# Shaping a nanobody against a Microbulbifer DUF4174 protein

The starting design is a 113-residue nanobody that lies across a helix and the neighbouring strands and loops of its target, a DUF4174 domain-containing protein from Microbulbifer.

Target: MKSLVFTTLCLLLAQAGNAEDEGMENLSPLQWQNRILLVRSPKAAPDAEHQLRAAETAISERHLLWFLITAEGIRTNHAGTVSKQFTPNILERYFADQGTNVVLIGKDGGVKARARSLDLEAIFSLIDSMPMRREEMRRQAE

Starting nanobody: DVQLQASGGGSVQAGGSLRLSCVASQNTSSLLLMGWYRQVPGSQRERVALITADGPIYAGSVEGRFTISRDNAKNSIYLQMNNLKPEDSAVYYCRAIDFGVYWGQGTQVTVSS

The predicted pose of the binder on its target:
Amino acid sequence: MKSLVFTTLCLLLAQAGNAEDEGMENLSPLQWQNRILLVRSPKAAPDAEHQLRAAETAISERHLLWFLITAEGIRTNHAGTVSKQFTPNILERYFADQGTNVVLIGKDGGVKARARSLDLEAIFSLIDSMPMRREEMRRQAE
Amino acid sequence: DVQLQASGGGSVQAGGSLRLSCVASQNTSSLLLMGWYRQVPGSQRERVALITADGPIYAGSVEGRFTISRDNAKNSIYLQMNNLKPEDSAVYYCRAIDFGVYWGQGTQVTVSS
Repeated sequence: MKSLVFTTLCLLLAQAGNAEDEGMENLSPLQWQNRILLVRSPKAAPDAEHQLRAAETAISERHLLWFLITAEGIRTNHAGTVSKQFTPNILERYFADQGTNVVLIGKDGGVKARARSLDLEAIFSLIDSMPMRREEMRRQAE
Repeated sequence: DVQLQASGGGSVQAGGSLRLSCVASQNTSSLLLMGWYRQVPGSQRERVALITADGPIYAGSVEGRFTISRDNAKNSIYLQMNNLKPEDSAVYYCRAIDFGVYWGQGTQVTVSS
């Protein structure tokens, strides 16, 4: 009697273990869905995170996902999980140069801007100047 | 600026072991990434082993044979390389990332068959 219950529990645990191995490793799954704002800050960045979260409506209207990369881990408005490969992949692809701490990526996956510090108003103005964003705003007004 | 001093390279026979060390000139507690890359002449540098807030990561070709570790008290990382193969022969570079990107000088690893 105990062995049948034990066997059933082991099968359930095995299925749960498989679900934990998957997570987003790079930005490819987000192409054509979202604009991406990458912010690296080796120190904890509570002011940057607060600023991003306070602008939730303006961010959501622009289909913008943000990733704040810190020495303590990643903060993001992305609902899914990221794999342990994500941080090194992002740092190597987008932050190989000196002096860049902010990267804006368009829906096409292309880098649209690089900056030393986060300026959300400048980021929003740049996004709003893009042809795809102007078309999105025209459709939203309809 | 972070200065990185790599050491521990050398020549060994296949199946042998080496331990690489990299000492950073500054406190490493705020680094986003530290790790080891390698380069064979005529190729780009490739990732070997990295350490981040999410733990260690290895290239598939070295997983199970190489171990990266960190000693924060000594501002150092180490690469224990076991069961070395001729294809592991390369110049090994230590790298660190914070607000800048820093490379150590290379250390040669040569594995003879």

All structures and binding outcomes here are computed, and none has been measured. Numbering runs sequentially along each chain, with no antibody scheme.

From CDR1, L32 nestles among target R40, P42, I69, T70 and L91, while L33 covers target P88 and L91. CDR2 also gathers around that proline, through L50, T52 and I57. In the framework, Y37 hydrogen-bonds to target E92, and R47 forms a salt bridge with it while hydrogen-bonding to target Q85 and N89. In CDR3, the backbone of D98 and F99 bonds to target R40.

Each step changes the nanobody and is compared with the reference, the best design up to that point.

## The face against the target helix

Step 1. When you put L50H/R95F into the binder, predicted affinity falls sharply. In the reference, L50 rests against target P88, and R95 just grazes target E92. The variant cannot be placed reliably, so there are no new contacts to read. An aromatic ring at 95 or a polar one at 50 may fit poorly, but the pair cannot be separated. Neither is kept.

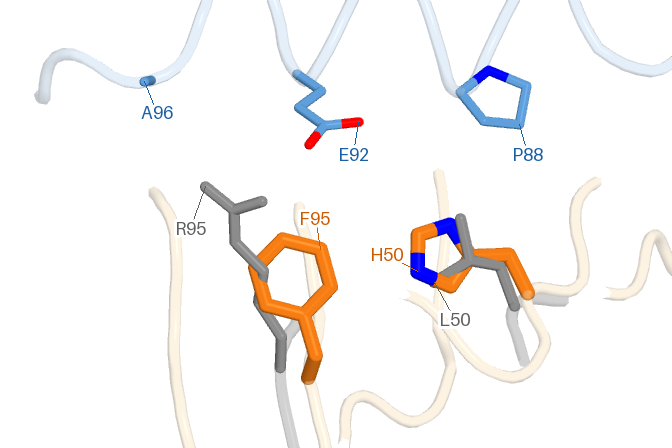
L50H/R95F near target P88, E92 and A96, with old side chains in gray, new ones in orange and target residues in blue. Throughout, dashed lines are the polar contacts of just the one model drawn; the description keeps to bonds found in a majority of the models.

Step 2. Relative to the reference, L31M/L50Y seems to leave predicted complex formation about the same. Methionine at 31, like leucine, only brushes target A71. Y50 keeps the contact with target P88 and adds a hydrogen bond to target Q85, but binder R47 loses its own bond to that glutamine. One donor apparently replaces another, and the reference stands.

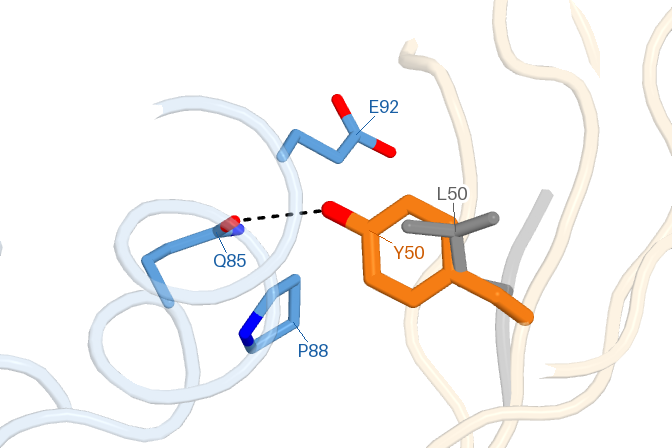
L50Y with target Q85, P88 and E92.

## CDR3 and the edge of CDR2

Step 3. The D98S mutant looks like an improvement in predicted binding. Serine does what aspartate did, bonding to target R40 through its backbone and touching target P42. Elsewhere, binder D54 gains a hydrogen bond to target T87, and F99 leaves target N101. The aspartate had no salt bridge with R40, so a smaller, neutral residue may spare the cost of partly burying a charge. D98S enters the reference.

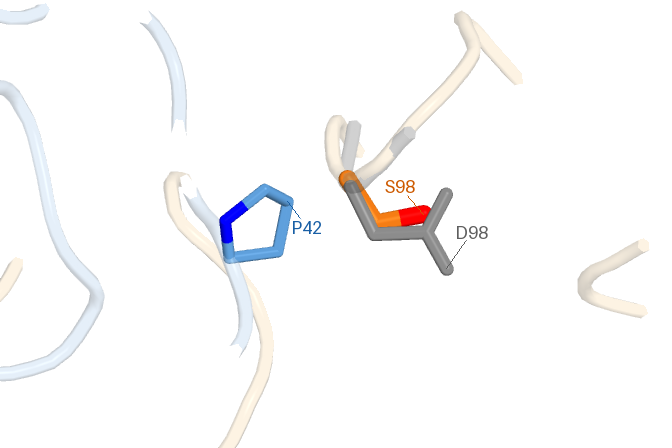
D98S beside target P42.

Step 4. With I57V/S98G in the binder, predicted affinity rises substantially. Valine reaches the same target residues as isoleucine: K84, Q85 and P88. Glycine keeps the backbone bond to target R40 and gives up the contact with P42. Trimming these side chains might let the loops settle more easily, but the contacts do not explain so large a gain, and neither change can claim it alone. Both are carried forward.

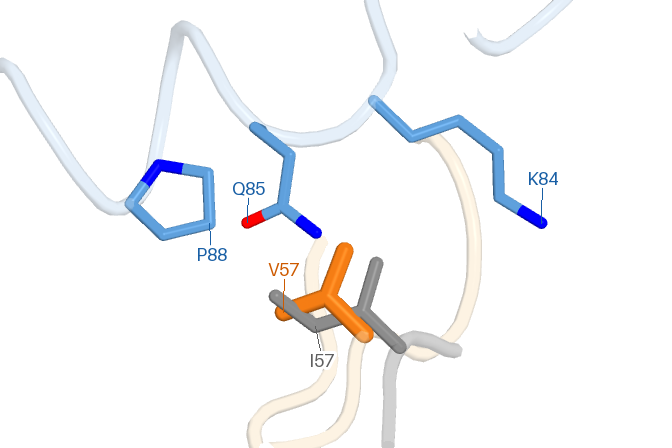
I57V against target K84, Q85 and P88.

## The CDR1 patch and the CDR2 turn

Step 5. Compared with the reference, L32Y is predicted to strongly disfavor complex formation. Leucine fills the space among target R40, P42, I69, T70 and L91, whereas tyrosine yields no dependable docked structure. This single change implicates position 32 directly, and a likely reading is that the enclosed site cannot take a long, rigid ring. L32 stays.

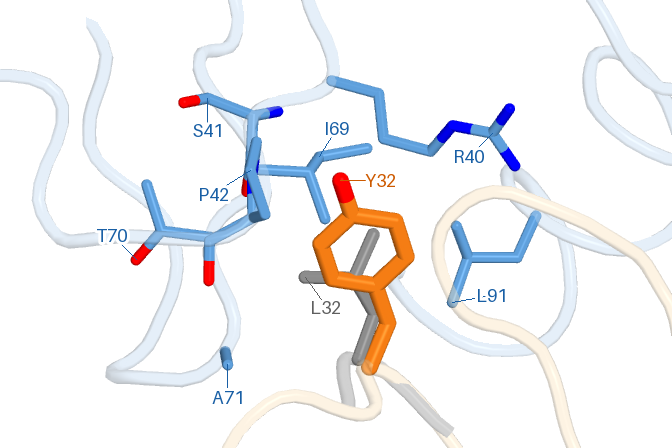
L32Y among target R40, P42, I69, T70 and L91.

Step 6. The A53R/D54I mutant looks like a large step backward in the model. A53 sits against target E72, and D54 lies just within reach of target K84 and T87. Arginine beside a glutamate sounds attractive, but no convincing arrangement of the complex emerges. Bulk at 53 or lost polarity at 54 could be responsible, and both changes are dropped.

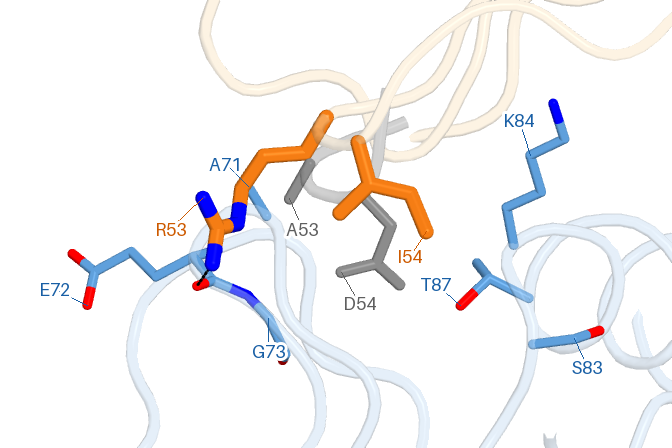
A53R/D54I near target E72, K84 and T87.

Step 7. Put T52V/G55A into the binder, and expected affinity drops steeply. Valine contacts target T87 and P88 just as threonine does, and neither residue at 55 holds a steady contact. The losses appear nearby, where binder A53 leaves target E72 and V57 leaves target Q85. Threonine's hydroxyl and glycine's backbone freedom can both support a turn, so the loop's shape may have suffered. The reference is unchanged.

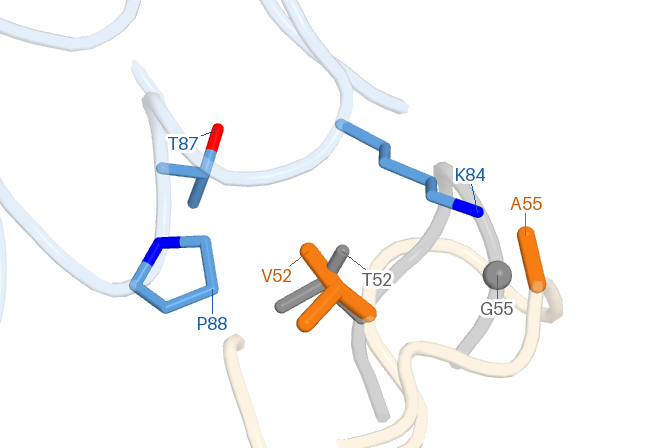
T52V/G55A near target K84, T87 and P88.

Step 8. Against the reference, L32F/G100Y appears to make the predicted complex much less favorable. The changes replace the well-enclosed leucine and a glycine that skims target R40 and Q98, and the variant finds no reliable position on the target. This echoes L32Y and fits the idea that a ring crowds the site, although Y100 may contribute. Neither is retained.

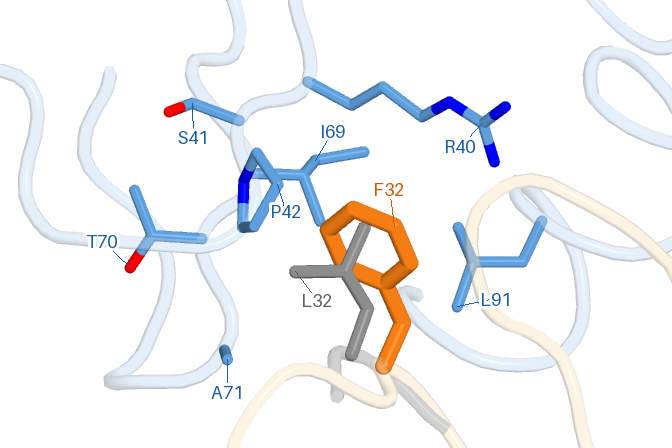
L32F among target R40, P42, I69, T70 and L91.

Step 9. The L32S/L50N mutant looks like a major setback for predicted binding. S32 hydrogen-bonds to target R40 and still touches L91, but loses P42, I69 and T70. N50 bonds to target E92, which leucine only grazed. Binder A53 and D54 gain contacts with target A71, G73 and I74, while F99 loses target P42 and K43, and V101 loses its backbone bond to target Q98. The new polar bonds apparently cannot repay the lost packing, so the pair is discarded.

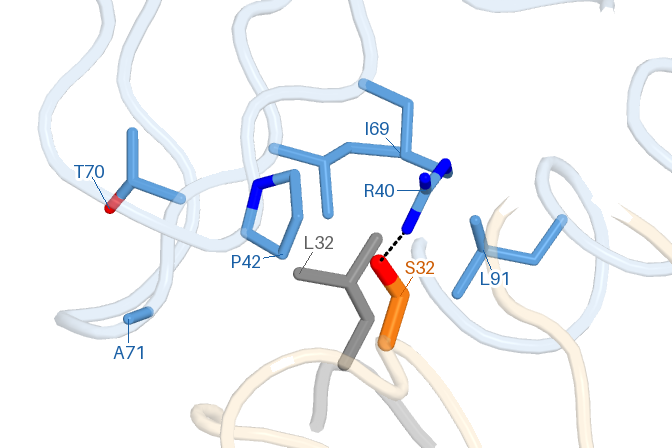
L32S with target R40, P42, I69, T70 and L91.

## The tips of CDR3 and CDR2

Step 10. When you introduce F99Y, computed affinity rises. Both rings lie against target P42 and K43. The added hydroxyl finds no target partner, and the backbone bond to target R40 is absent in this model, so the contacts do not account for the gain. A more polar ring may simply suit this loop edge. Y99 joins the reference.

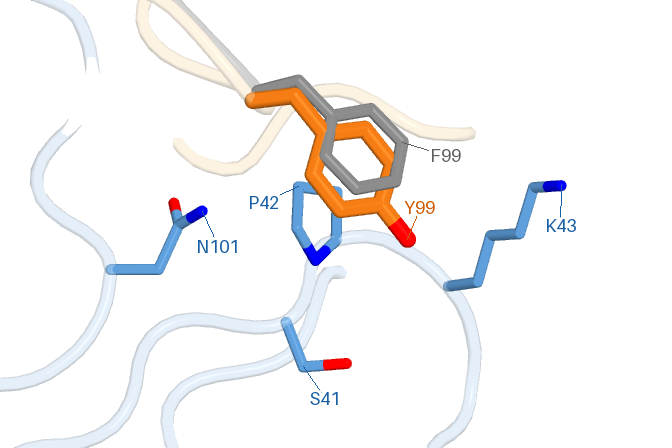
F99Y beside target P42 and K43.

Step 11. Relative to the reference, D54E/G98S seems to favor the modelled complex. D54 only skims target K84 and T87, while E54 lies against target I74 and hydrogen-bonds to its backbone and to T87. The extra methylene plausibly brings the carboxylate within better reach of these donors. S98 preserves the backbone bond to target R40, and Y99 loses target K43. The new contacts point toward E54, though the step does not isolate it. Both changes are kept, restoring serine at 98.

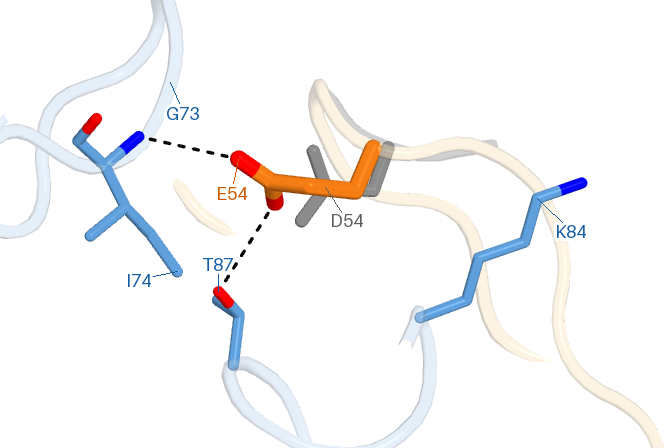
D54E with target G73, I74, K84 and T87.

Step 12. On its own, G100Y looks like a step backward in predicted affinity. Glycine only brushes target R40 and Q98, and tyrosine settles against Q98. The added contact does not explain the decline; perhaps CDR3 needs glycine's flexibility. The milder loss here suggests that L32F contributed in step 8, although the reference has since changed. G100 remains.

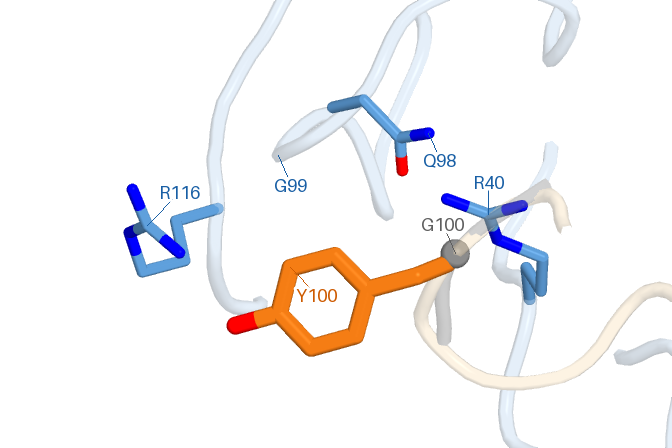
G100Y near target R40 and Q98.

## Around the helix and the CDR1 patch

Step 13. When you put L50V/R95N into the binder, predicted affinity roughly holds. V50 still meets target P88, and N95 loses arginine's marginal contact with target E92. Binder Y37 also lets go of E92, and R47 loses its bond to target Q85. These contacts seem individually dispensable, and arginine is apparently not essential at 95. With no clear gain, the reference stays.

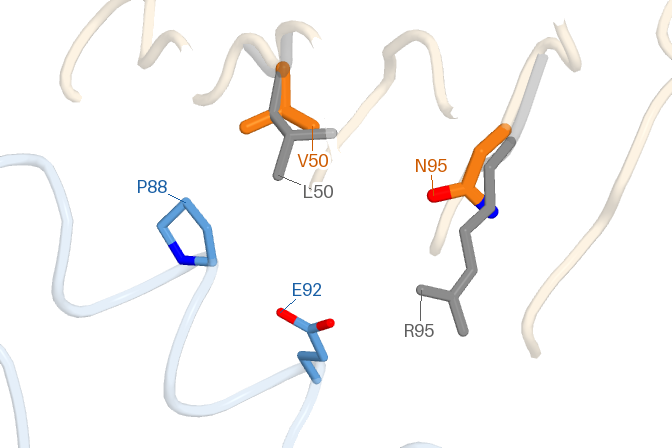
L50V/R95N beside target P88 and E92.

Step 14. Next to the reference, L31I seems to leave predicted complex formation largely unaffected. Either side chain only grazes target A71, although neighbouring L32 now gains contact with it. As the methionine variant also suggested, position 31 seems too peripheral for an aliphatic swap to matter much. L31 is retained.

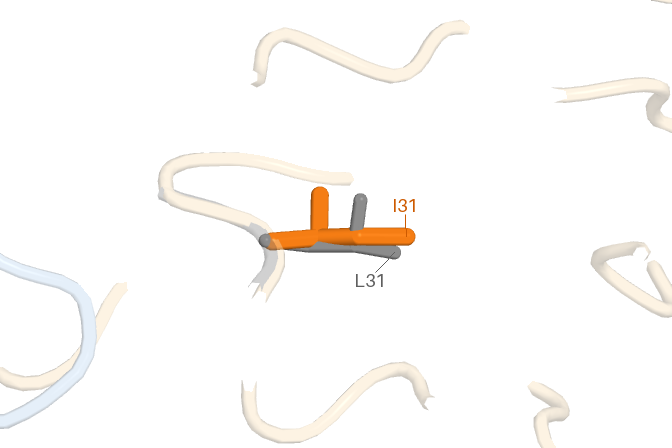
L31I, with no target residue close enough to be drawn.

Step 15. The L32M/L50R mutant looks like a loss in modelled binding. M32 keeps leucine's contacts and adds target A71. R50 still touches target P88, bonds to Q85 and N89, and forms a salt bridge with E92, which binder I97 now also touches. However, R47 loses its bonds to target Q85 and N89, and E54 no longer rests against target I74. The arginines may compete for partners, or flexible methionine may cost more to hold in place. Neither change is adopted.

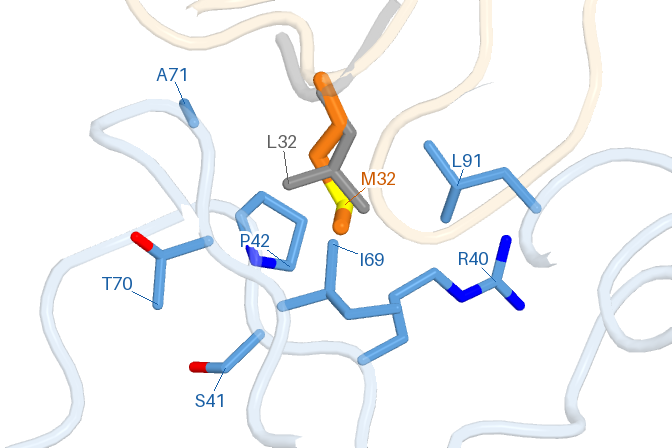
L32M among target R40, P42, I69, T70, A71 and L91.

Step 16. With L31F/E54I in place, expected affinity falls. F31 remains at the fringe of target A71. I54 touches target I74 and K84, but cannot make glutamate's hydrogen bonds to the I74 backbone and T87. Their loss is the likelier cause and fits the earlier result with isoleucine at 54, though both came with a second change. The reference holds.

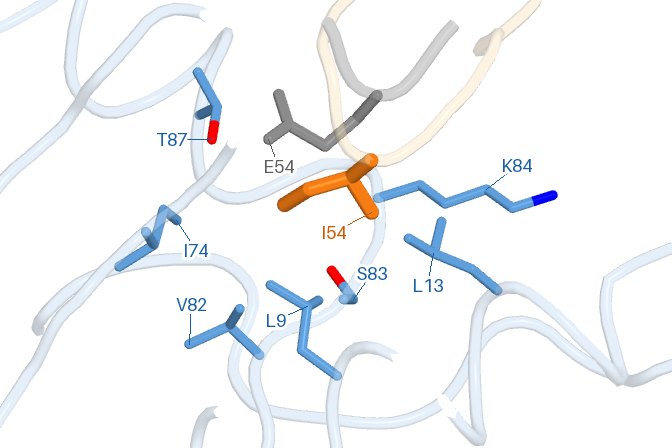
E54I near target I74, K84 and T87.

Step 17. Relative to the reference, L32I/Y99W is predicted to disfavor complex formation. Isoleucine, which branches closer to the backbone, keeps target R40, P42, I69 and T70 but loses L91. W99 retains the P42 contact and the backbone bond to target R40, which Y99 shows in this reference, and spreads onto target S41 and N101. Binder E54 also gains target K84. A poorer fit at 32 may outweigh these additions, or tryptophan may be too large. Both are set aside.

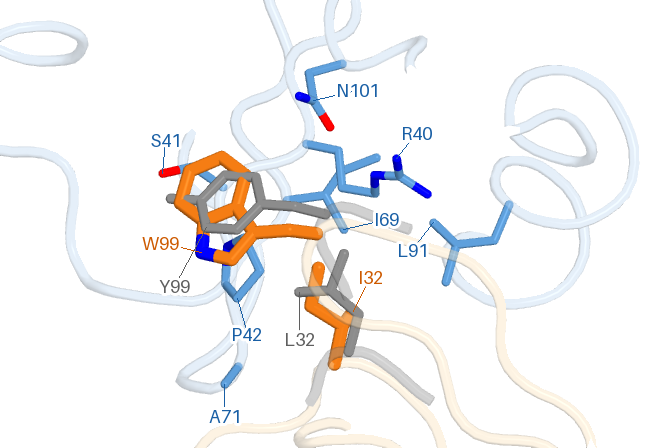
L32I/Y99W with target R40, S41, P42, L91 and N101.

## What this target wants

The best design overall is the one from step 11, carrying D54E/I57V/D98S/F99Y. It has a confidently modelled interface and is predicted to bind far better than the start.

Final nanobody: DVQLQASGGGSVQAGGSLRLSCVASQNTSSLLLMGWYRQVPGSQRERVALITAEGPVYAGSVEGRFTISRDNAKNSIYLQMNNLKPEDSAVYYCRAISYGVYWGQGTQVTVSS

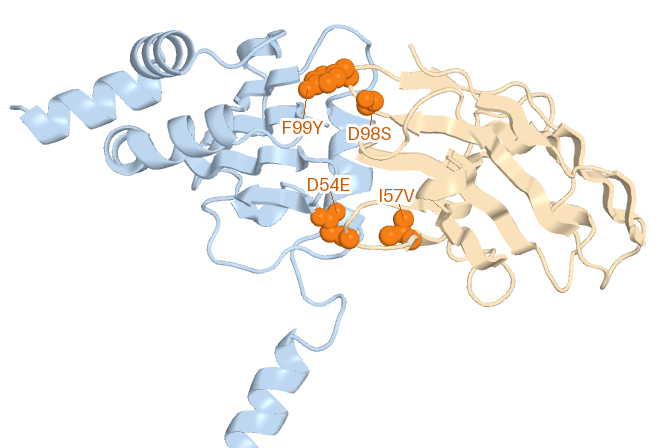
The final complex, with the target in pale blue, the binder in pale orange and side chains that differ from the start as orange spheres.

The predictions favor a nonpolar center built on binder L32, which spans target R40, P42, I69, T70 and L91. Every variant replacing it fares worse, though only tyrosine is tested alone. L33 and I97 extend the cover over target L91, while Y37 and R47 supply polar partners for the helix at Q85, N89 and E92. These four are never changed, so their roles are inferred from the structures.

In CDR2, the favored designs keep T52, A53 and G55, with valine at 57 and a glutamate at 54 that can reach target I74 and T87. Position 50 accommodates leucine, valine or tyrosine over target P88. In CDR3, they have a small, neutral residue at 98, where the backbone bonds to target R40, followed by tyrosine against target P42 and glycine at 100.

The models argue against rings at 32 and 100 and, less directly, against isoleucine at 54 or polar replacements that empty the site at 32. They also give little reason to add bonds that only take over partners from R47.